Engineer: The target is a Rieske domain-containing protein from Bacteroidota.

Target sequence: MMHKKRLIILLVFTSAFFSCQKDTHPVPNVYVNIYINVTSTQYIELNNIGGWLYLTGGYNGIIVYRRSLNEFMAFDRACPHHPYNSPALDVDASGMLAECSDCGSSFLLYDGTVVQGPANLPLKAYRTIFDGIHLRIYN

Starting nanobody, numbered sequentially along the chain: QVQLAESGGGLVQPGGSLRLSCSASGGNVVLIIMGWYRQAPGKQRELVASIFLLGIPLTNYADSVKGRFTISRDNVEKRVYLEMNNLKPEDTAVYYCNAYRNRRDYWGQGTQVTVSS

A model of the two together, with the target as the first chain:
Amino acid sequence: MMHKKRLIILLVFTSAFFSCQKDTHPVPNVYVNIYINVTSTQYIELNNIGGWLYLTGGYNGIIVYRRSLNEFMAFDRACPHHPYNSPALDVDASGMLAECSDCGSSFLLYDGTVVQGPANLPLKAYRTIFDGIHLRIYN
Amino acid sequence: QVQLAESGGGLVQPGGSLRLSCSASGGNVVLIIMGWYRQAPGKQRELVASIFLLGIPLTNYADSVKGRFTISRDNVEKRVYLEMNNLKPEDTAVYYCNAYRNRRDYWGQGTQVTVSS
């Protein structure tokens, strides 16, 4: 009867280790579920490929970027290098990069990948679905 | 010490075409983005076109020039080009080559483009 209790304790410890390994991205998870009618005049920047705008939401704000006719990218504005107590990322003058004013990391809006460190992880991305009129941004 | 040299500006009739060229020289810095900005008298400098230099040649254009202007690059020669077609009087400005690395911008001296009958 004593062997069963020892086995249960070992299984519990093993489960805790695997659970901790799932959350590797340093930007905290917050609930996101946003709907946009892209034909609305308040979202006119999103009518063009390469267009972008900021939304409230996520951990430190959201960048929405129209990658192609049918595709949008949505990223948290928190810098992956130091997401706590840092300024929101800003889109650069070329319209192609998100930049951290504190550490100087830059990220390509096309896919969220690091262009210039010290960051070594991509932007936190949100899922998107677009039906030709309505864009949903969620996690 | 990146240095940018523009060429190809001039006077052209409405509906005409020009090709601007910019060469980058000097320095050991790997450039990330090159592009063209323009400034008309009494207006702020505005983006015309930009091109990504590291990998796929992603481009971005101002709405006012889409379909008429094309940016391209030659990474071997460290040059970018702006093909300007169907030019309009509103395109009259000084055109500046820009290069970008590490939150620093490098600018050419500018080349005048004048679209007038």

Analyst: All structures and binding effects here are computed predictions, not measurements.

Engineer: I'm thinking about I32Y+L58M+Y100K for the binder. Worth it?

Analyst: Probably not; binding is predicted to fall sharply. In the parent, I32 in CDR1 rests on target V115, L58 in CDR2 on target L108 and Y110, and Y100 in CDR3 on target L97, with a hydrogen bond to E99. The candidate has no reliable bound structure, so the three effects can't be separated.

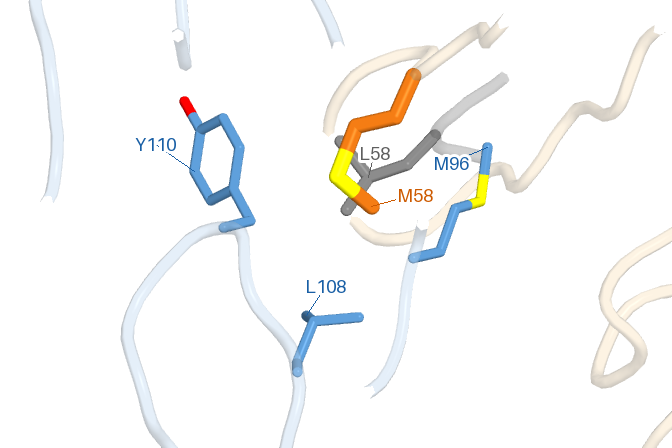
Binder L58M near target M96, L108 and Y110, with the old side chain gray, the new one orange and target residues blue. Here and below, any dashes link polar atoms that lie close in one sampled model; a bond that most other predictions lack is treated as absent in the text.

Engineer: Will L58P let the binder engage the target more strongly?

Analyst: No, far less strongly, the model predicts. The leucine lies against target L108 and Y110, and with proline no convincing complex emerges. Proline has less reach and restricts the backbone, and either could spoil that hydrophobic contact.

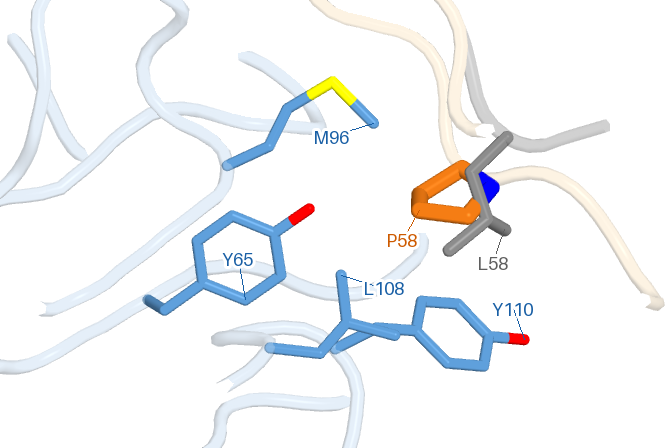
Binder L58P beside target Y65, M96, L108 and Y110.

Engineer: In the computational model, does I33F+R101V tighten or loosen the complex?

Analyst: It loosens the modelled complex greatly. Binder I33 fits against target S94, M96 and L97, while binder R101 only grazes target Q116. A phenyl ring may be too bulky at 33, but the candidate's placement is uncertain and neither mutation is isolated.

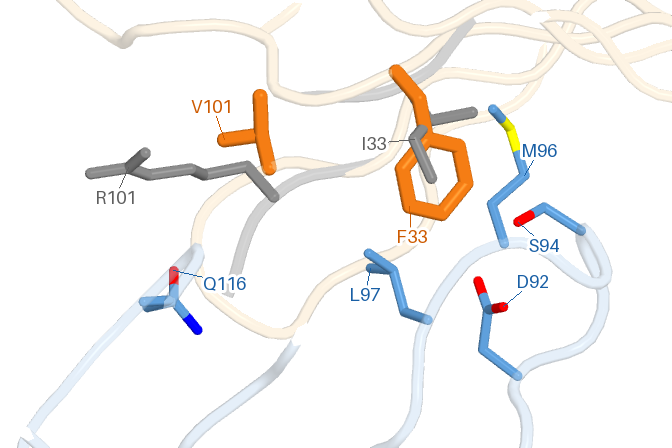
Binder I33F+R101V overlaid on the parent's pose, with target S94, M96, L97 and Q116.

Engineer: How's binding affected by L31F+I33T?

Analyst: Positively, in the prediction, and this becomes the parent. Binder position 31 makes no lasting target contact with either side chain. At 33, the smaller threonine keeps target M96 but eases off S94 and L97. Meanwhile binder I32, Y37 and S50 gain packing against target L97, A93 and S94, respectively. Less bulk at 33 may let them settle closer, though an indirect contribution from L31F is possible.

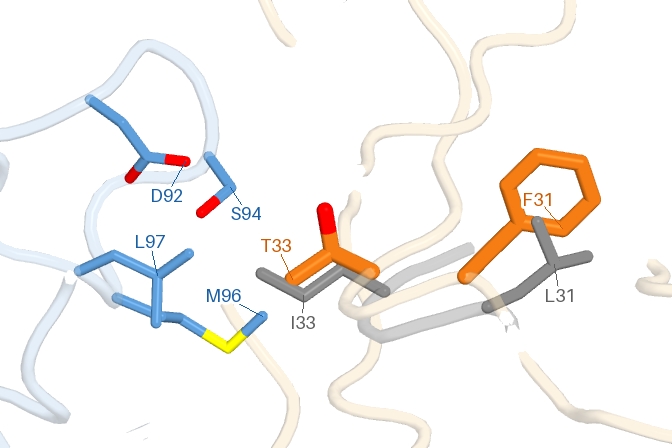
Binder L31F+I33T with target D92, S94, M96 and L97.

Engineer: Can L58V+Y100W+N102Q be regarded as beneficial for engaging the target?

Analyst: No, it is predicted to be highly detrimental. It shortens the binder leucine facing target L108 and Y110, enlarges the ring beside target L97 and E99, and lengthens the amide that hydrogen-bonds to target Q116. Any of these could upset the fit, and there is no dependable structure to show which.

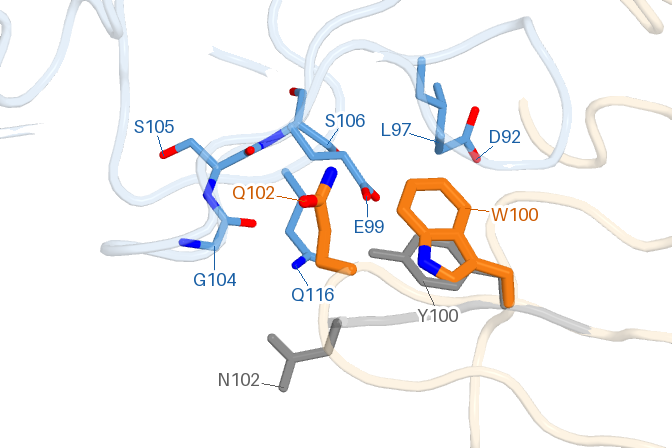
Binder Y100W+N102Q superimposed on the parent's pose, near target L97, E99 and Q116.

Engineer: I'm considering I32S+R103L. Is it worth making?

Analyst: Probably not; weaker binding is predicted. Binder I32 nestles against target L97, V115 and Q116, which serine hardly reaches. At binder 103, leucine trades arginine's hydrogen bonds to the target backbone at S101 and D102 for packing against E99 and S101, keeping G104. Binder T33 gains target L97 and binder R101 bonds to target Q116, but binder Y100 stops packing against target E99. Lost hydrophobic contact at 32 is a plausible cost.

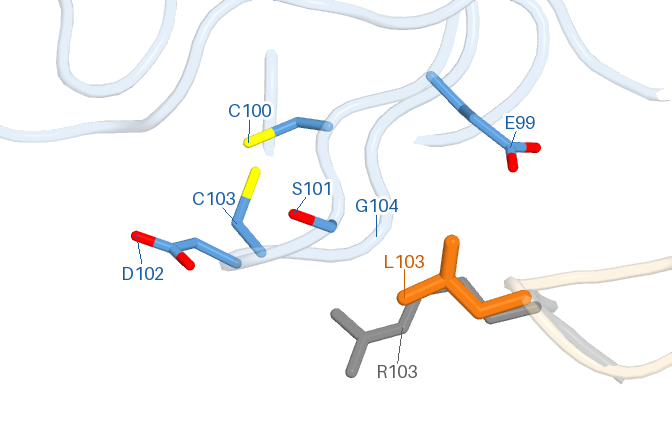
Binder R103L beside the target stretch from E99 to G104.

Engineer: Will Y100H make the binder hold the target more strongly?

Analyst: Yes, more strongly in the model, so it is carried forward. Histidine keeps the hydrogen bond to target E99 while giving up tyrosine's packing against L97 and E99. Binder R103 moves from target G104 to E99 and S101. Binder T33 loses target M96, and binder N102 loses its backbone hydrogen bond to target Q116. Those losses don't explain a gain; perhaps the smaller ring simply fits better beside the glutamate.

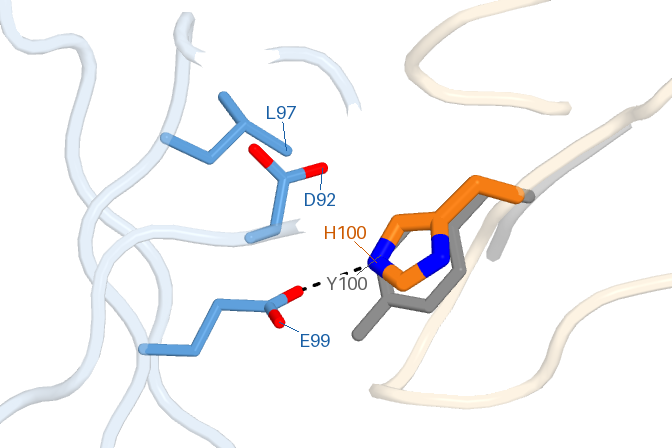
Binder Y100H with target D92, L97 and E99.

Engineer: Does I51V+L58I+R103K tighten or loosen the modelled complex?

Analyst: It loosens it, by prediction. Binder 51 skims target M96 either way, and binder I58 keeps target L108 and Y110 while adding M96. Lysine at 103 lies against target G104 instead of E99 and S101. Binder T33 regains target M96, while binder N102 swaps its hydrogen bond to target Q116 for packing. The CDR3 changes may outweigh the added contacts.

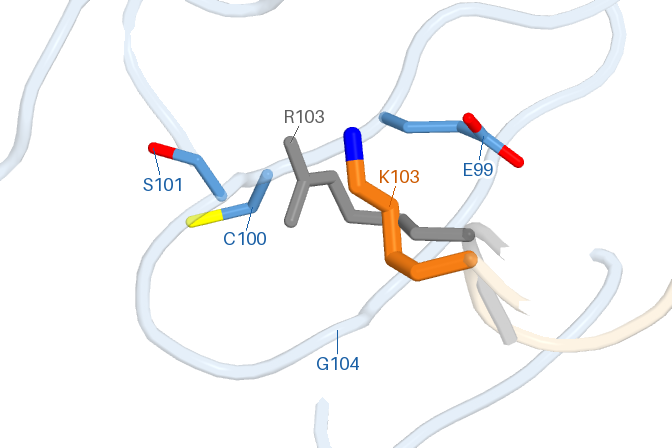
Binder R103K near target E99, C100, S101 and G104.

Engineer: How does I32S+H100K+R101H affect binding?

Analyst: Very negatively, the model suggests. It removes the binder isoleucine covering target L97, V115 and Q116 and the histidine bonded to target E99; binder R101 is only marginally involved. The first two look likelier causes, but the candidate can't be placed with confidence.

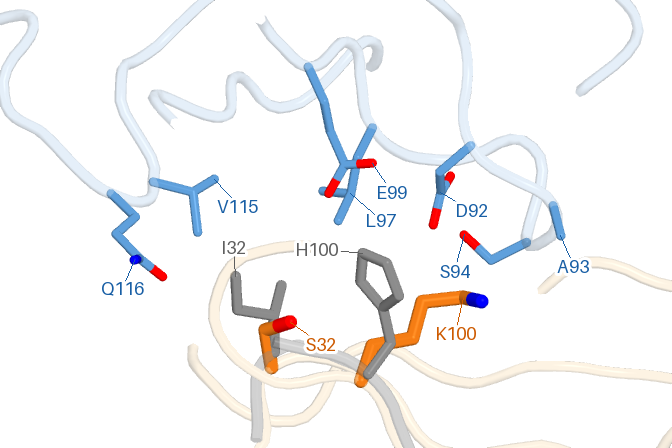
Binder I32S+H100K laid over the parent's pose, with target L97, E99, V115 and Q116.

Engineer: Would you regard I51F+T59A+R103L as beneficial?

Analyst: Yes, a benefit is predicted, and this is the new parent. Binder 51 and 59 only brush target M96, before and after. Leucine at 103 extends arginine's packing against target E99 and S101 to C100 and G104. Binder I56, L58 and N102 gain packing against target Y110, M96 and Q116, respectively, although binder S50 and N102 lose hydrogen bonds to target S94 and Q116. Leucine seems to suit this stretch of mostly small residues, which would implicate I32S in the earlier I32S+R103L loss. Still, no mutation here earns sole credit.

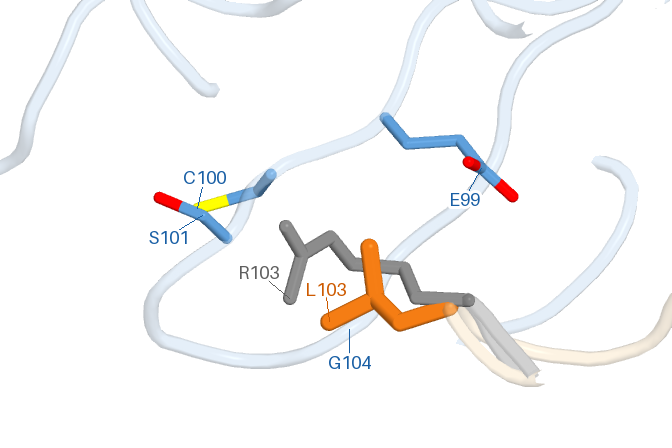
Binder R103L with target E99, C100, S101 and G104.

Engineer: What about the reversion H100Y? Worth it?

Analyst: Probably not; a large drop in binding is predicted. Tyrosine keeps the hydrogen bond and packing with target E99 and adds L97, but binder Y37 loses its hydrogen bond to the backbone of target S94. The larger ring may disturb the neighbouring framework contact. Histidine is now favored over tyrosine in two backgrounds.

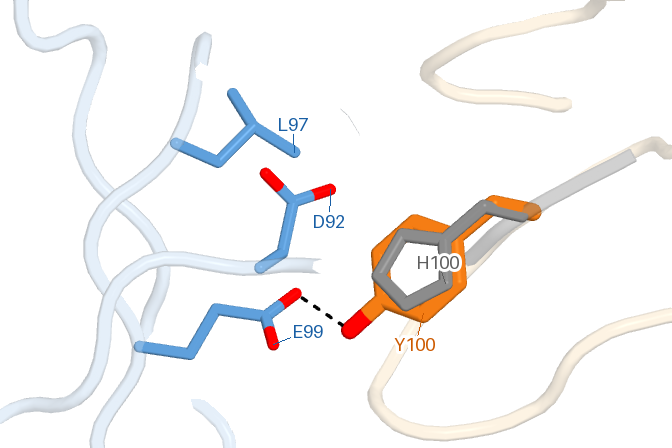
Binder H100Y beside target D92, L97 and E99.

Engineer: Will F52V+N102P give stronger engagement?

Analyst: No, much weaker engagement is expected. Binder F52 spans target M96, L108 and V115, whereas valine reaches only M96, although binder L54 picks up target V115. Proline at 102 keeps target Q116 and adds G104, but binder L103 comes away from target E99. Both uncovering the hydrophobic patch and stiffening CDR3 could contribute.

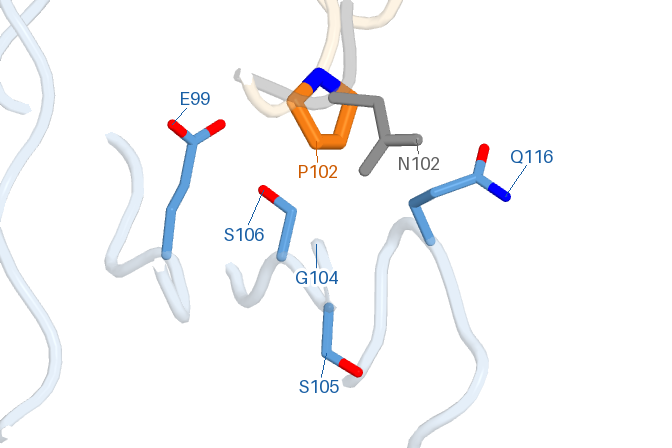
Binder N102P near target E99, G104, S106 and Q116.

Engineer: In the model, is the complex tighter or looser with I32V+R101K?

Analyst: Neither; the modelled complex is about as tight, and the parent stays. Valine at 32 retains target L97 and V115 and adds Q116. Lysine at 101, like arginine, scarcely meets target Q116. Both swaps conserve side-chain character, which probably explains the tolerance.

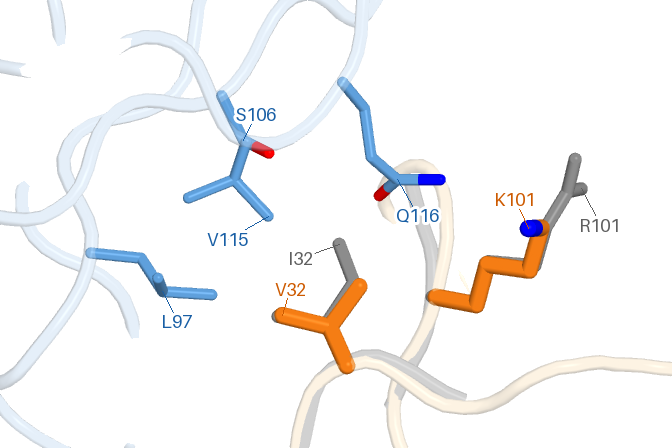
Binder I32V+R101K with target L97, V115 and Q116.

Engineer: How's binding affected by T33I+A59T+H100K?

Analyst: Negatively, and the predicted loss is large. Lysine at 100 replaces histidine's hydrogen bond to target E99 with salt bridges to D92 and E99, and lies against D92 and L97. Isoleucine at 33 presses on target S94, M96 and L97, which threonine only grazes, and binder 59 stays peripheral. Binder S50 regains its bond to target S94, but binder I32 loses target L97 and binder L103 loses target S101. The contacts don't account for so large a loss; crowding or the cost of burying charge might.

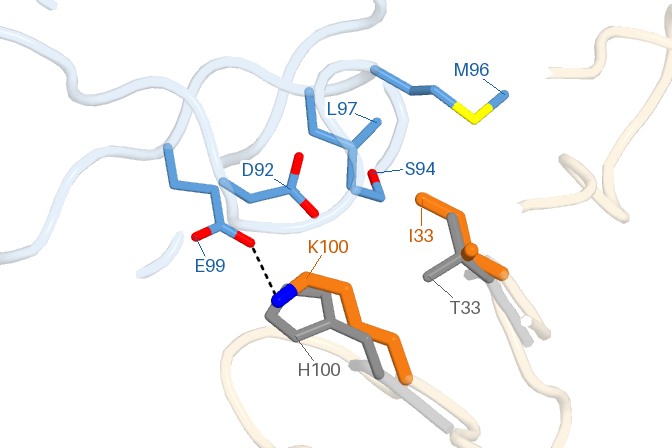
Binder T33I+H100K among target D92, S94, M96, L97 and E99.

Engineer: Can L103H be considered beneficial for engagement?

Analyst: No, it is computed to be strongly detrimental. Leucine covers target E99, C100, S101 and G104, while histidine makes only glancing contact with E99 and S101. The binder shifts, and its Y37 loses the hydrogen bond to target S94. A rigid, polar ring apparently can't follow this surface as leucine does.

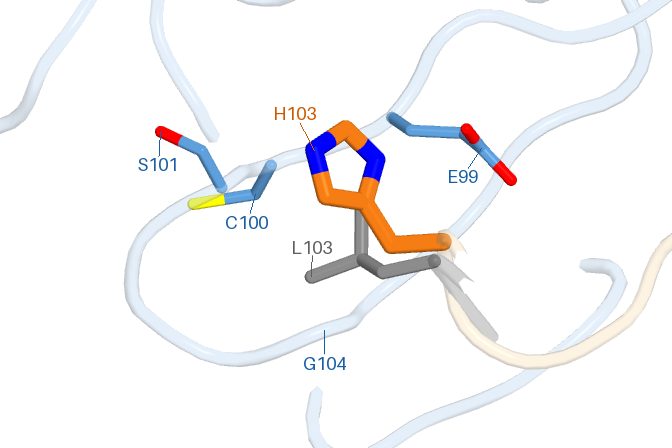
Binder L103H beside target E99, C100, S101 and G104.

Engineer: I'm thinking about N28D+H100K+L103R. Worthwhile?

Analyst: Probably not; binding is predicted to drop steeply. Binder N28 has no consistent target contact, but binder H100 and L103 both meet target E99. Two positive charges near a glutamate sound attractive, yet no credible complex results, leaving the cause unresolved. Every candidate so far with lysine at 100 fares badly, though always alongside other mutations.

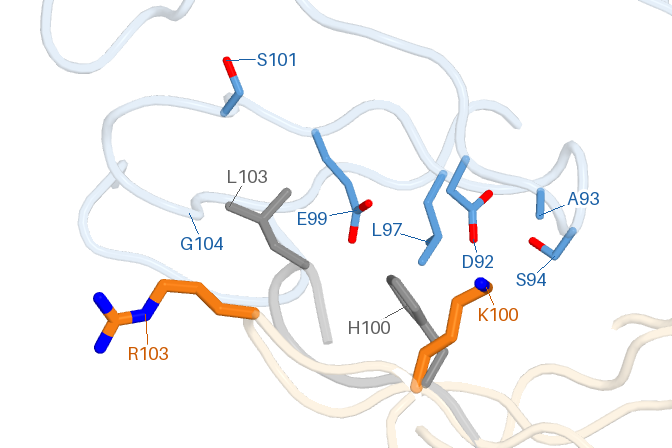
Binder H100K+L103R overlaid on the parent's pose, near target D92, E99, S101 and G104.

Engineer: Will F52G+H100N let the binder engage more strongly?

Analyst: No, far less strongly, according to the prediction. Glycine removes the ring covering target M96, L108 and V115, and asparagine may be too short to keep histidine's bond to target E99. Without a trustworthy bound structure, both explanations remain inferences.

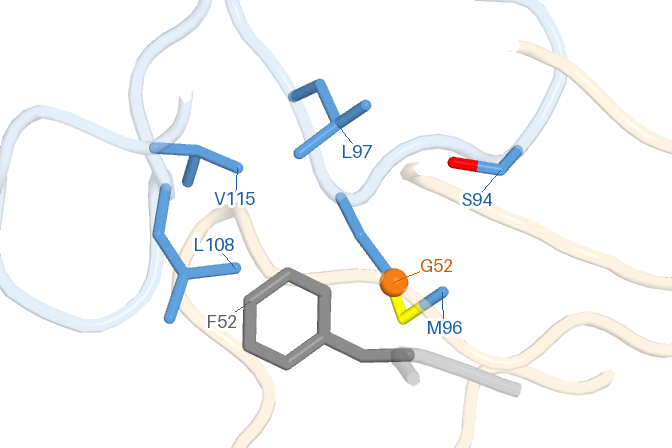
Binder F52G superimposed on the parent's pose, with target M96, L108 and V115.

Engineer: Which design comes out best overall?

Analyst: The one carrying L31F+I33T+I51F+T59A+Y100H+R103L. It is predicted to bind far better than the start, with a confidently modelled interface.

Final sequence: QVQLAESGGGLVQPGGSLRLSCSASGGNVVFITMGWYRQAPGKQRELVASFFLLGIPLANYADSVKGRFTISRDNVEKRVYLEMNNLKPEDTAVYYCNAHRNLRDYWGQGTQVTVSS

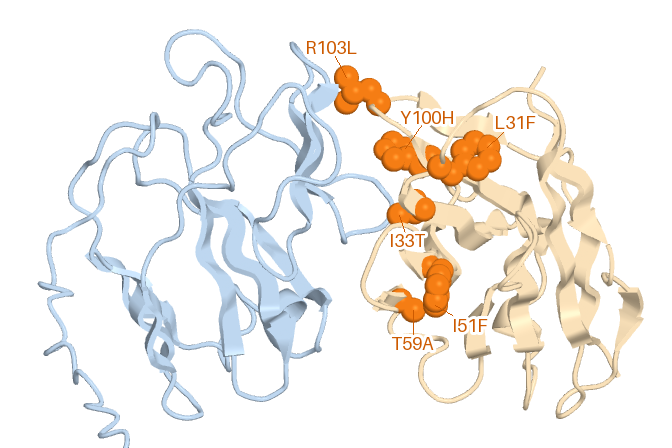
The final complex, with the target pale blue, the binder pale orange and side chains that differ from the start as orange spheres.

Engineer: So what does this target want from a binder?

Analyst: The predictions favor hydrophobic cover for target M96, L97, L108, Y110 and V115. On the binder, that means isoleucine or valine at 32, phenylalanine at 52 and leucine at 58, supported by I56. Around target E99, they favor a compact hydrogen-bonding histidine at binder 100 and leucine at 103, with binder N102 against target Q116. The framework takes part too: binder Y37, L47, S50 and N60 gather around target S94, where a small residue at binder 33 may leave them room, and binder D63 and K66 hydrogen-bond to target N48 and the I49 backbone.

The clearest things to avoid in the binder, from single mutations, are proline at 58, tyrosine at 100 and histidine at 103. Combined mutations also cast doubt on serine at 32, bulk at 33, small residues at 52 and lysine at 100. Extra contacts, even salt bridges, don't by themselves mean better predicted binding.